Biochemist: The target is an AlpA family transcriptional regulator from Desulfovibrionaceae, or possibly one domain of it: MRKVQTSLVDLAEKLPPIISRSHVEKFLGGVISSKSLANLDSLGEGPPKIKISGKVAYRTEELLTWLSTRSFAFEKGDTHAPR

The starting antibody Fv, numbered sequentially along each chain, is: VH: QVQLQESGPGLVKPSETLSLTCTVSGGSIISDDSLLGWIRQPPGKGLEWIGSIHDDGHTIYNPSLKSRVTISVDTSKNQFSLKMNSMTAADTAVYYCARLDNSDIYGDGGYRRRYEYYWGQGTLVTVSS VL: QSALTQPPSVSGAPGQRVAISCTGSSAHIDFDFNVHWYQQLPRTAPKLLIYGNINRQSGVPDRFSGSQSGTSASLVITGLQPEDEADYFCQSTDLILLKKVFGTGTKVTVL

Backbone model:
């Protein structure tokens, strides 16, 4: 079974334009926690981040672009119109 | 432009502590967007990440080295440092300091991603009696 | 255990195409494979060429390109030049152990 990278960027229309690190888990349905993002940021592997009033936040389109590099759909049979 | 330079002893005796300093020029070491770190390379071999520190003092270390490594920042001197205890011959390597800037620039022309990785020249540390 | 495996060496004549693979060997890297590529000339510090699998760093010629599929990534050099003779390393992360992982390195030789 082959993994196929999938894009999540179209979800930006359904999310706030900016998401703080503390609220990422809530807005993304629990697929990534604020602690996981803090750890990735400590390793330099997190999404591009911004600071607003001393708090770490992410522009939603960029967070979703970054998340898309870590997201896969499984290729099944003759399903070949990837998004 | 940002430049990094390692300084410290080139020779360390077994069981002693290595202390290295990285001096940052061409920019402030205190930056919301930067991650400071140390990487080493044994002669003729590959690279090994030692650890990193944020501008707020939060650290993360390679688990294999964590028990004997400390990274710290001295903002008044625009420097950060590495201490590594209990040195052995296996620790002989070129030690690099490095700075990663990974941030957004959002202006009139829209989004621009800034991903810049600055390395020092490296300093050879030999562990020998 | 986390590893990024590269061929020890590749070679090509000037003007030819060479490719360097970087393969994650651990399930810990399988879903989070995001690869950076560095060039290291003799006795110098590594220089970032490609970040995030595909993005060329400023000043890097467009004959260098990166790609990723599954748990494997590639650096491709087209139009090989004598100055491209160097060591090349991939780098990613192990998100379970929380560490940066460098590849084993590939020496590119220009014939």
């Amino acid at each position: 079974m082959r993994k196929v990278q999938t894009s999540l960027v179209d979800l930006a229309e359904k999310l706030p334009p900016i998401i703080s690190r503390s609220h990422v888990e809530k807005f993304l349905g629990g697929v990534i926690s604020s602690k996981s993002l803090a750890n990735l940021d400590s390793l330099g592997e997190g999404p591009p981040k911004i600071k607003i009033s001393g708090k770490v936040a992410y522009r939603t389109e960029e967070l979703l672009t970054w998340l898309s590099t870590r997201s896969f759909a499984f290729e099944k049979g003759d399903t070949h119109a990837p998004r | 432009q940002v430049q990094l330079q390692e300084s410290g002893p080139g020779l360390v005796k077994p069981s002693e502590t290595l202390s290295l300093t990285c001096t940052v020029s061409g920019g402030s070491i205190i930056s919301d967007d930067s991650l400071l770190g140390w990487i080493r390379q044994p002669p003729g071999k590959g690279l090994e990440w030692i650890g990193s520190i944020h501008d707020d003092g939060h650290t993360i270390y390679n688990p294999s080295l964590k028990s004997r490594v400390t990274i710290s920042v001295d903002t008044s001197k625009n420097q950060f440092s590495l201490k590594m205890n209990s040195m052995t011959a296996a620790d002989t390597a070129v030690y690099y300091c490095a700075r990663l800037d990974n941030s957004d620039i959002y202006g009139d022309g829209g989004y621009r991603r800034r991903y810049e990785y600055y390395w020092g020249q490296g300093t050879l540390v030999t562990v020998s009696s | 255990q986390s590893a990024l495996t590269q061929p020890p060496s590749v070679s090509g004549a000037p003007g030819q195409r060479v490719a360097i693979s970087c393969t994650g060997s651990s399930a810990h890297i399988d879903f989070d494979f995001n690869v950076h590529w560095y060039q290291q000339l003799p006795r110098t510090a590594p220089k970032l060429l490609i970040y995030g699998n595909i993005n060329r760093q400023s000043g890097v010629p467009d004959r260098f390109s990166g790609s990723q599929s599954g748990t494997s990534a590639s650096l491709v050099i087209t139009g090989l030049q004598p100055e491209d003779e160097a060591d090349y390393f991939c780098q990613s992360t192990d998100l379970i152990l929380l560490k940066k992982v460098f590849g084993t390195g590939t020496k590119v030789t220009v014939l």

Structural biologist: All the structures and effects we discuss come from computed models assessed at the interface, not from measurements.

Biochemist: Does VH D104V/VL K99A improve recognition of the target?

Structural biologist: Yes, predicted recognition improves, and this candidate becomes the reference for comparison. In CDR-H3, Asp104 touches target Pro48 but sits near the like-charged Glu62. Valine rests against both, plus target Thr65, plausibly relieving repulsion. VL position 99 only grazes target Leu43 either way, though the two effects aren't separated.

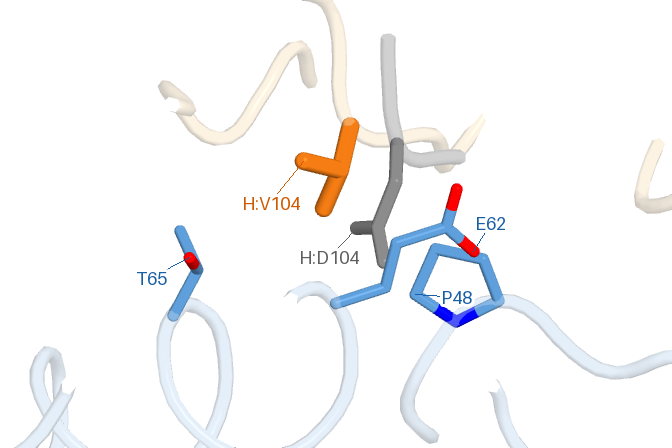
VH D104V near target Pro48, Glu62 and Thr65, with the old binder overlaid on the new pose, the old side chain gray, the new orange and target residues blue. Each close-up shows one of several predicted models, with close polar atoms joined by dashes; the discussion ignores those that don't recur across predictions.

Biochemist: Would you expect VH V104H to bind less well than the reference?

Structural biologist: Yes, weaker binding is expected. Histidine keeps target Pro48 but loses Glu62 and Thr65, and the antibody shifts. The compact valine seems to fit better, and it stays.

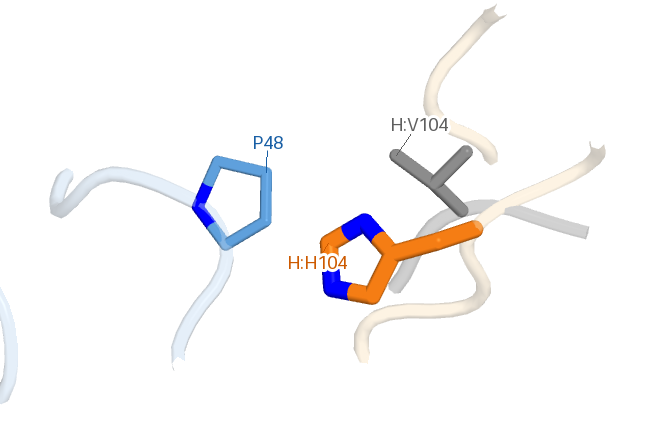
VH V104H beside target Pro48, with the old binder overlaid on the new pose.

Biochemist: I only have budget for candidates that improve binding. Does VH R113S/Y115L qualify?

Structural biologist: It doesn't; predicted binding goes down. In CDR-H3, Arg113 lies against target Trp66, which serine hardly reaches. Tyr115 donates a hydrogen bond to target Glu45, which leucine's side chain cannot do. Either loss could be responsible.

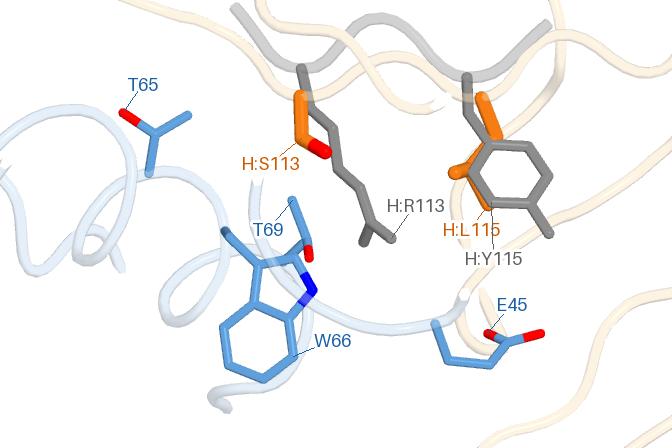
VH R113S/Y115L with target Glu45, Thr65, Trp66 and Thr69.

Biochemist: Does VL L98D confer better recognition?

Structural biologist: No, modelled recognition is about the same, so leucine stays. This CDR-L3 position trades packing against target Asn39 for a hydrogen bond to it. The pose moves, with gains and losses elsewhere that may cancel.

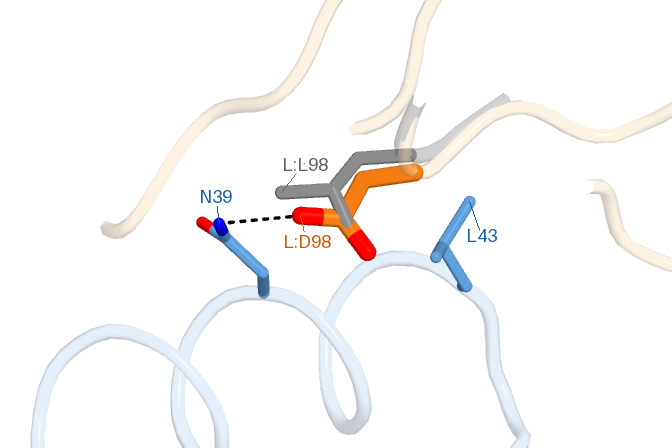
VL L98D near target Asn39 and Leu43, with the old binder overlaid on the new pose.

Biochemist: Should I anticipate weaker binding from VL N55Y?

Structural biologist: No, better binding is predicted, making this the new reference. Asn55 in CDR-L2 has no stable contact. The longer tyrosine hydrogen-bonds to target Gln5 and lies against Gln5 and Thr69, apparently extending the interface.

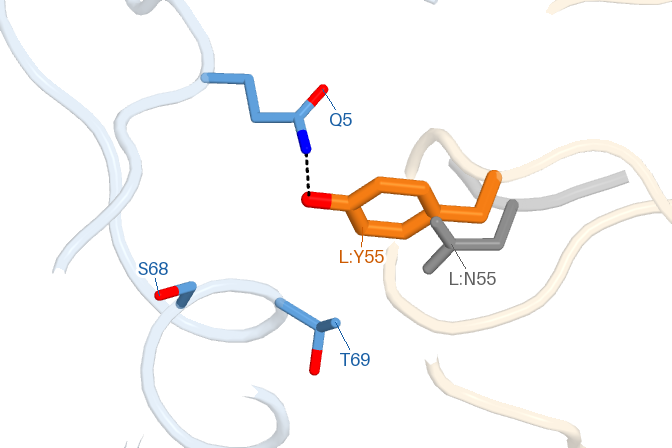
VL N55Y with target Gln5, Ser68 and Thr69.

Biochemist: Does VH H54D earn a place in my budget?

Structural biologist: It doesn't; computed binding falls. His54 in CDR-H2 sits against target Ser42 and hydrogen-bonds to its backbone. Aspartate only brushes Ser42, and the pose changes. A shorter side chain that cannot donate a hydrogen bond probably suits this spot poorly.

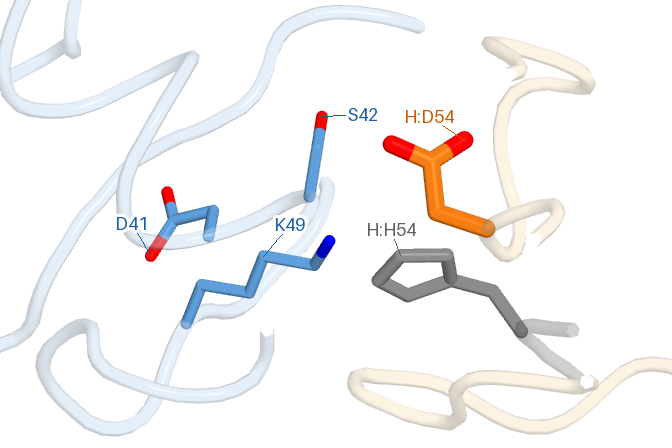
VH H54D with target Asp41, Ser42 and Lys49.

Biochemist: Is recognition improved by VH R113N with VL D32W/N34Y?

Structural biologist: No, it is predicted to be far worse. VH position 113 leaves target Trp66 and Thr69 for Gly46 and Pro48. In CDR-L1, Trp32 forfeits aspartate's salt bridge to target Arg70, although Tyr34 now lies against that arginine. The antibody also moves, separating VH His54 from target Ser42. No single substitution can be blamed.

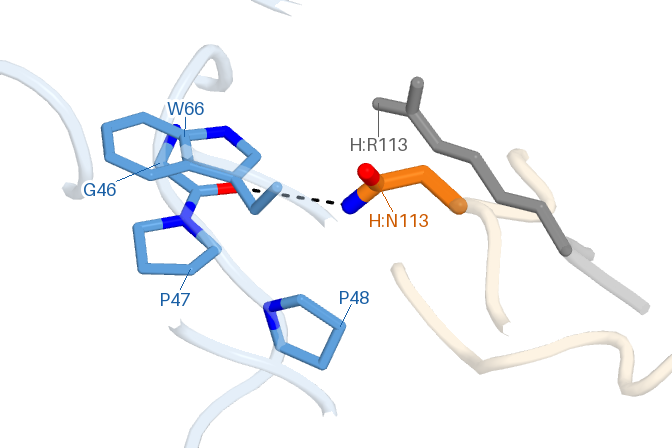
VH R113N near target Gly46, Pro48 and Trp66, with the old binder overlaid on the new pose.

Biochemist: Would VH L35G/N102H be expected to bind less well than the reference?

Structural biologist: Yes, much weaker binding is expected. Leu35 in CDR-H1 touches target Gly44, while glycine has no side chain to offer. Asn102 in CDR-H3 hydrogen-bonds to the backbone of target Gly44 and Gly46, whereas histidine merely leans on Gly44 in an altered pose. Together they seem to loosen the hold on this loop.

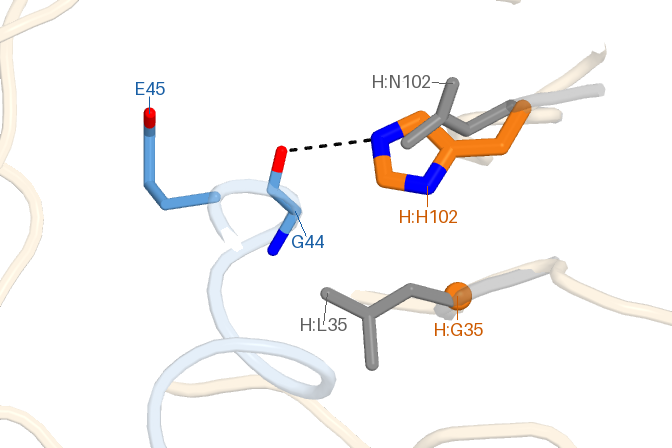
VH L35G/N102H near target Gly44 and Glu45, with the old binder overlaid on the new pose.

Biochemist: Does VH D33N qualify for funding?

Structural biologist: It does; predicted binding goes up, and it joins the reference. This CDR-H1 residue still touches target Pro48 and adds a hydrogen bond to the Lys49 backbone. The amide supplies a donor that aspartate lacks at nearly the same size, which may explain the gain.

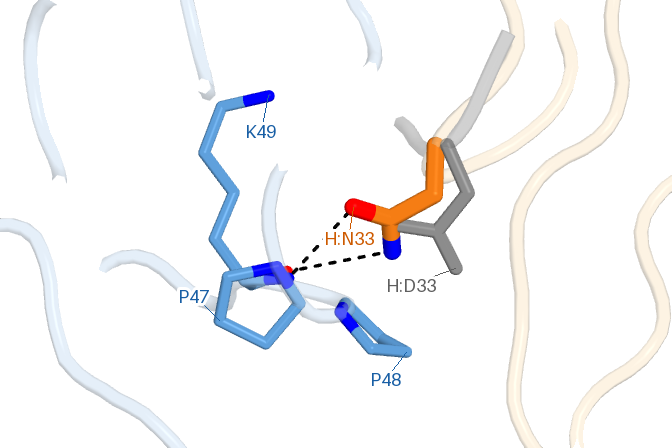
VH D33N with target Pro47, Pro48 and Lys49.

Biochemist: Does VL L95S/L98Y enhance recognition?

Structural biologist: No, modelled recognition worsens. In CDR-L3, Ser95 gives up leucine's hydrophobic contact with target Leu40, while Tyr98 preserves the contact with target Asn39. A salt bridge from VL Asp30 to target Arg70 also disappears. I suspect position 95, but the pair doesn't isolate it.

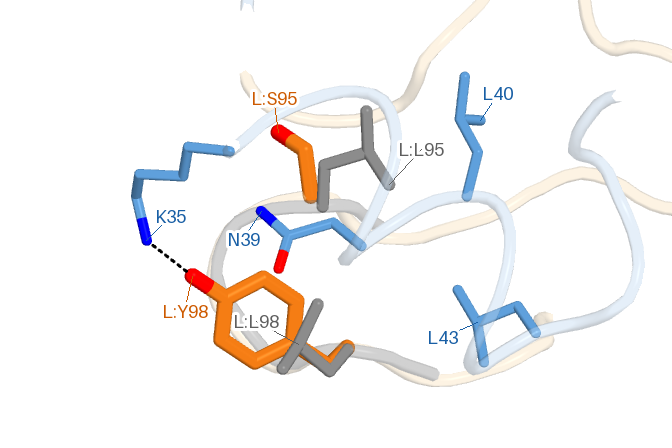
VL L95S/L98Y with target Lys35, Asn39, Leu40 and Leu43.

Biochemist: Would you anticipate a loss of binding with VH Y111P?

Structural biologist: No, comparable binding is predicted, so the reference is unchanged. Both residues at this CDR-H3 position meet target Glu61 and Thr65, suggesting the aromatic ring is dispensable. VH Tyr106 gains a hydrogen bond to target Glu62 without evident benefit.

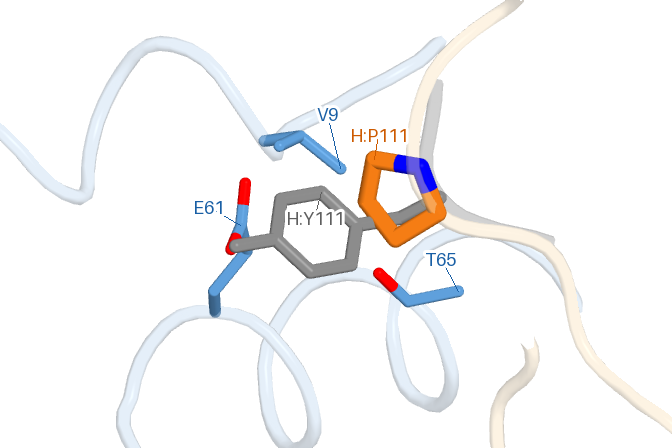
VH Y111P with target Val9, Glu61 and Thr65.

Biochemist: Is VH V104R worth paying for?

Structural biologist: It isn't; computed binding drops. Arginine forms a salt bridge with target Glu62, but approaches the positive Arg59 and abandons valine's contacts with Pro48 and Thr65. VH Arg113 also loses target Trp66 and Thr69. These costs apparently outweigh the new charge pair.

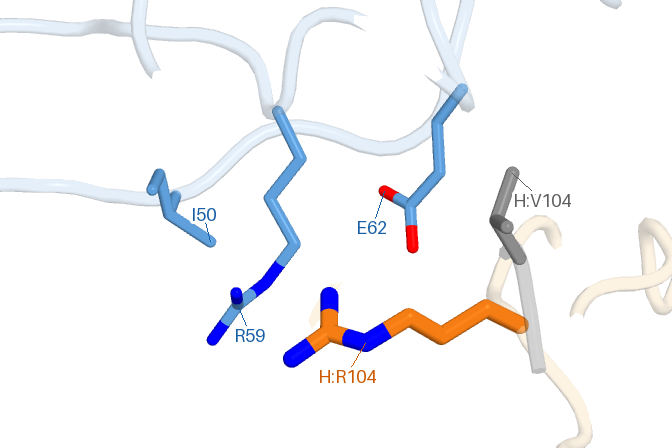
VH V104R near target Ile50, Arg59 and Glu62, with the old binder overlaid on the new pose.

Biochemist: Does VH I60L give improved recognition?

Structural biologist: No, predicted recognition worsens sharply. In CDR-H2, leucine retains isoleucine's contacts with target Ser42 and Leu43 and adds Asn39, so its own contacts don't explain the result. The different branching may drive the accompanying change in pose, which breaks hydrogen bonds from VH His54 and Asn102 to the target backbone.

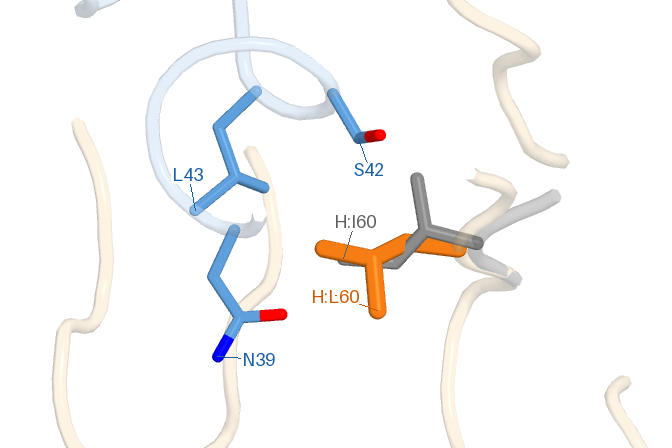
VH I60L near target Asn39, Ser42 and Leu43, with the old binder overlaid on the new pose.

Biochemist: Should VL F31I bind less well than the reference?

Structural biologist: No, similar binding is expected. Neither residue at this CDR-L1 position engages the target consistently in these models, and phenylalanine stays.

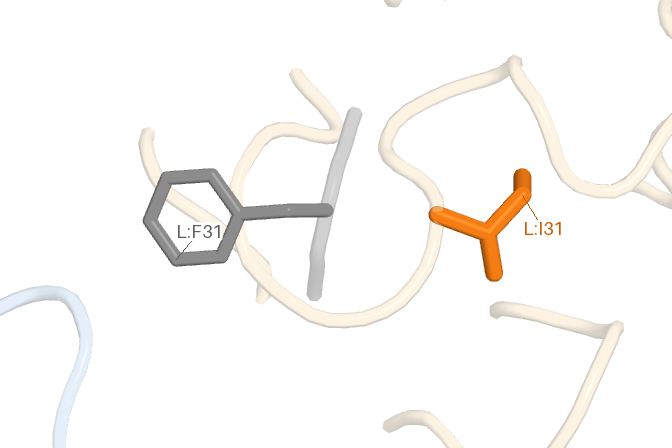
VL F31I, with the old binder overlaid on the new pose and no target residue close enough to draw.

Biochemist: Does VH Y115E with VL D30E/I54L make the budget?

Structural biologist: It doesn't; predicted binding falls steeply. VH Glu115 replaces a hydrogen bond to target Glu45 with a nearby like charge. VL Glu30 keeps the salt bridge to target Arg70, but Leu54 in CDR-L2 loses isoleucine's contact with target Gln5. Repulsion is a plausible contributor, though its share is unknown.

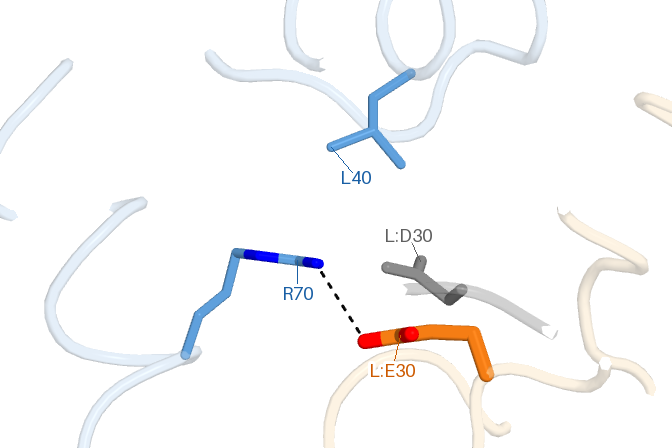
VL D30E with target Leu40 and Arg70.

Biochemist: Does VH Y115R/VL T93V improve recognition?

Structural biologist: No, computed recognition worsens. The local contacts look favorable: VH Arg115 replaces tyrosine's hydrogen bond to target Glu45 with a salt bridge and bonds to the Gly44 backbone, while Val93 in CDR-L3 keeps target Leu43 and adds Glu45. The cost may lie elsewhere, as VH Trp49, Asn102 and Arg113 lose interactions with target Leu43, Gly46 and Thr69, respectively.

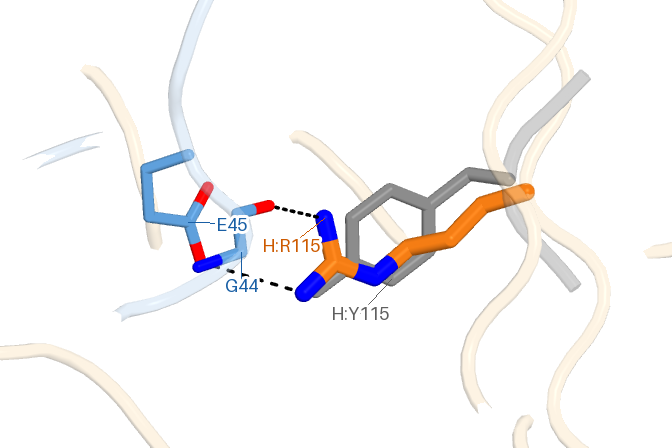
VH Y115R near target Gly44 and Glu45, with the old binder overlaid on the new pose.

Biochemist: Would you expect VH Y111P/R113F with VL L98K to bind less well?

Structural biologist: No, better binding is predicted, and this becomes the reference. VH Phe113 loses arginine's hydrogen bond to target Thr69 but packs against Pro48 as well as Trp66 and Thr69, a surface that should suit an aromatic ring. VH Pro111 keeps target Glu61 and Thr65 and adds Val9, while VL Lys98 still touches target Asn39. Since Y111P alone makes little difference, the gain probably needs at least one of the other substitutions.

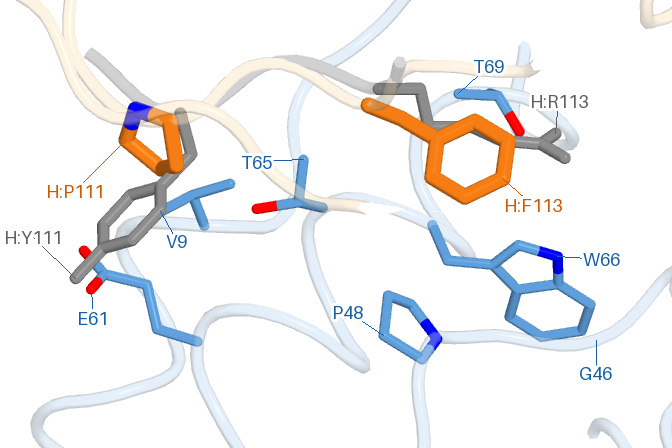
VH Y111P/R113F with target Val9, Pro48, Glu61, Thr65, Trp66 and Thr69.

Biochemist: Which candidate is best overall?

Structural biologist: That one, with a confidently modelled interface and far better predicted binding than the start. It carries VH D33N/D104V/Y111P/R113F and VL N55Y/L98K/K99A: VH: QVQLQESGPGLVKPSETLSLTCTVSGGSIISDNSLLGWIRQPPGKGLEWIGSIHDDGHTIYNPSLKSRVTISVDTSKNQFSLKMNSMTAADTAVYYCARLDNSVIYGDGGPRFRYEYYWGQGTLVTVSS VL: QSALTQPPSVSGAPGQRVAISCTGSSAHIDFDFNVHWYQQLPRTAPKLLIYGNIYRQSGVPDRFSGSQSGTSASLVITGLQPEDEADYFCQSTDLILKAKVFGTGTKVTVL

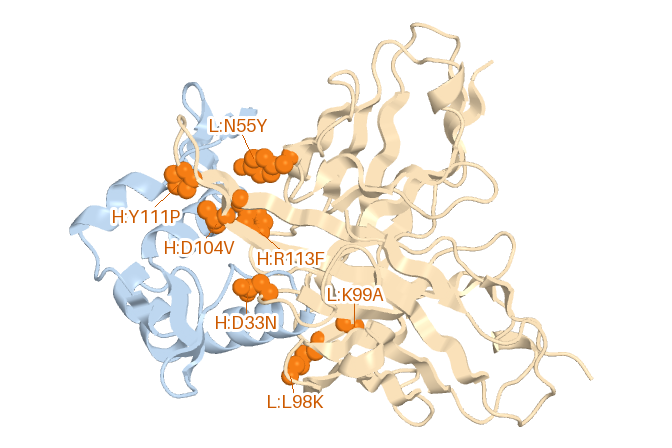
The final complex, with the target pale blue, the binder pale orange and side chains that differ from the start as orange spheres.

Biochemist: So what does this target want from a binder?

Structural biologist: The predictions favor a close fit along target Ser42 to Lys49. VH Asn33, His54 and Asn102 supply polar side chains that hydrogen-bond to its backbone, while VH Leu35, Trp49 and Ile60 provide hydrophobic cover for target Leu43. VH Tyr115 and VL His36 hydrogen-bond to target Glu45, and VL Lys100 pairs with its charge.

Around that core, they favor a compact nonpolar residue at VH 104 and a tyrosine at VL 55 reaching target Gln5 and Thr69. Combined substitutions suggest an aromatic ring at VH 113, leucine at VL 95 and an acidic CDR-L1 residue near target Arg70. VH 111 and VL 98 look tolerant. I wouldn't assume that of VL Phe31, which in the final model nestles against target Ile32, Leu40, Trp66, Leu67 and Arg70.

The models argue against acidic side chains beside target Glu45 or Glu62, histidine or arginine at VH 104, aspartate at VH 54, and even leucine for VH Ile60. They favor preserving the existing packing and backbone hydrogen bonds over gaining a salt bridge at their expense.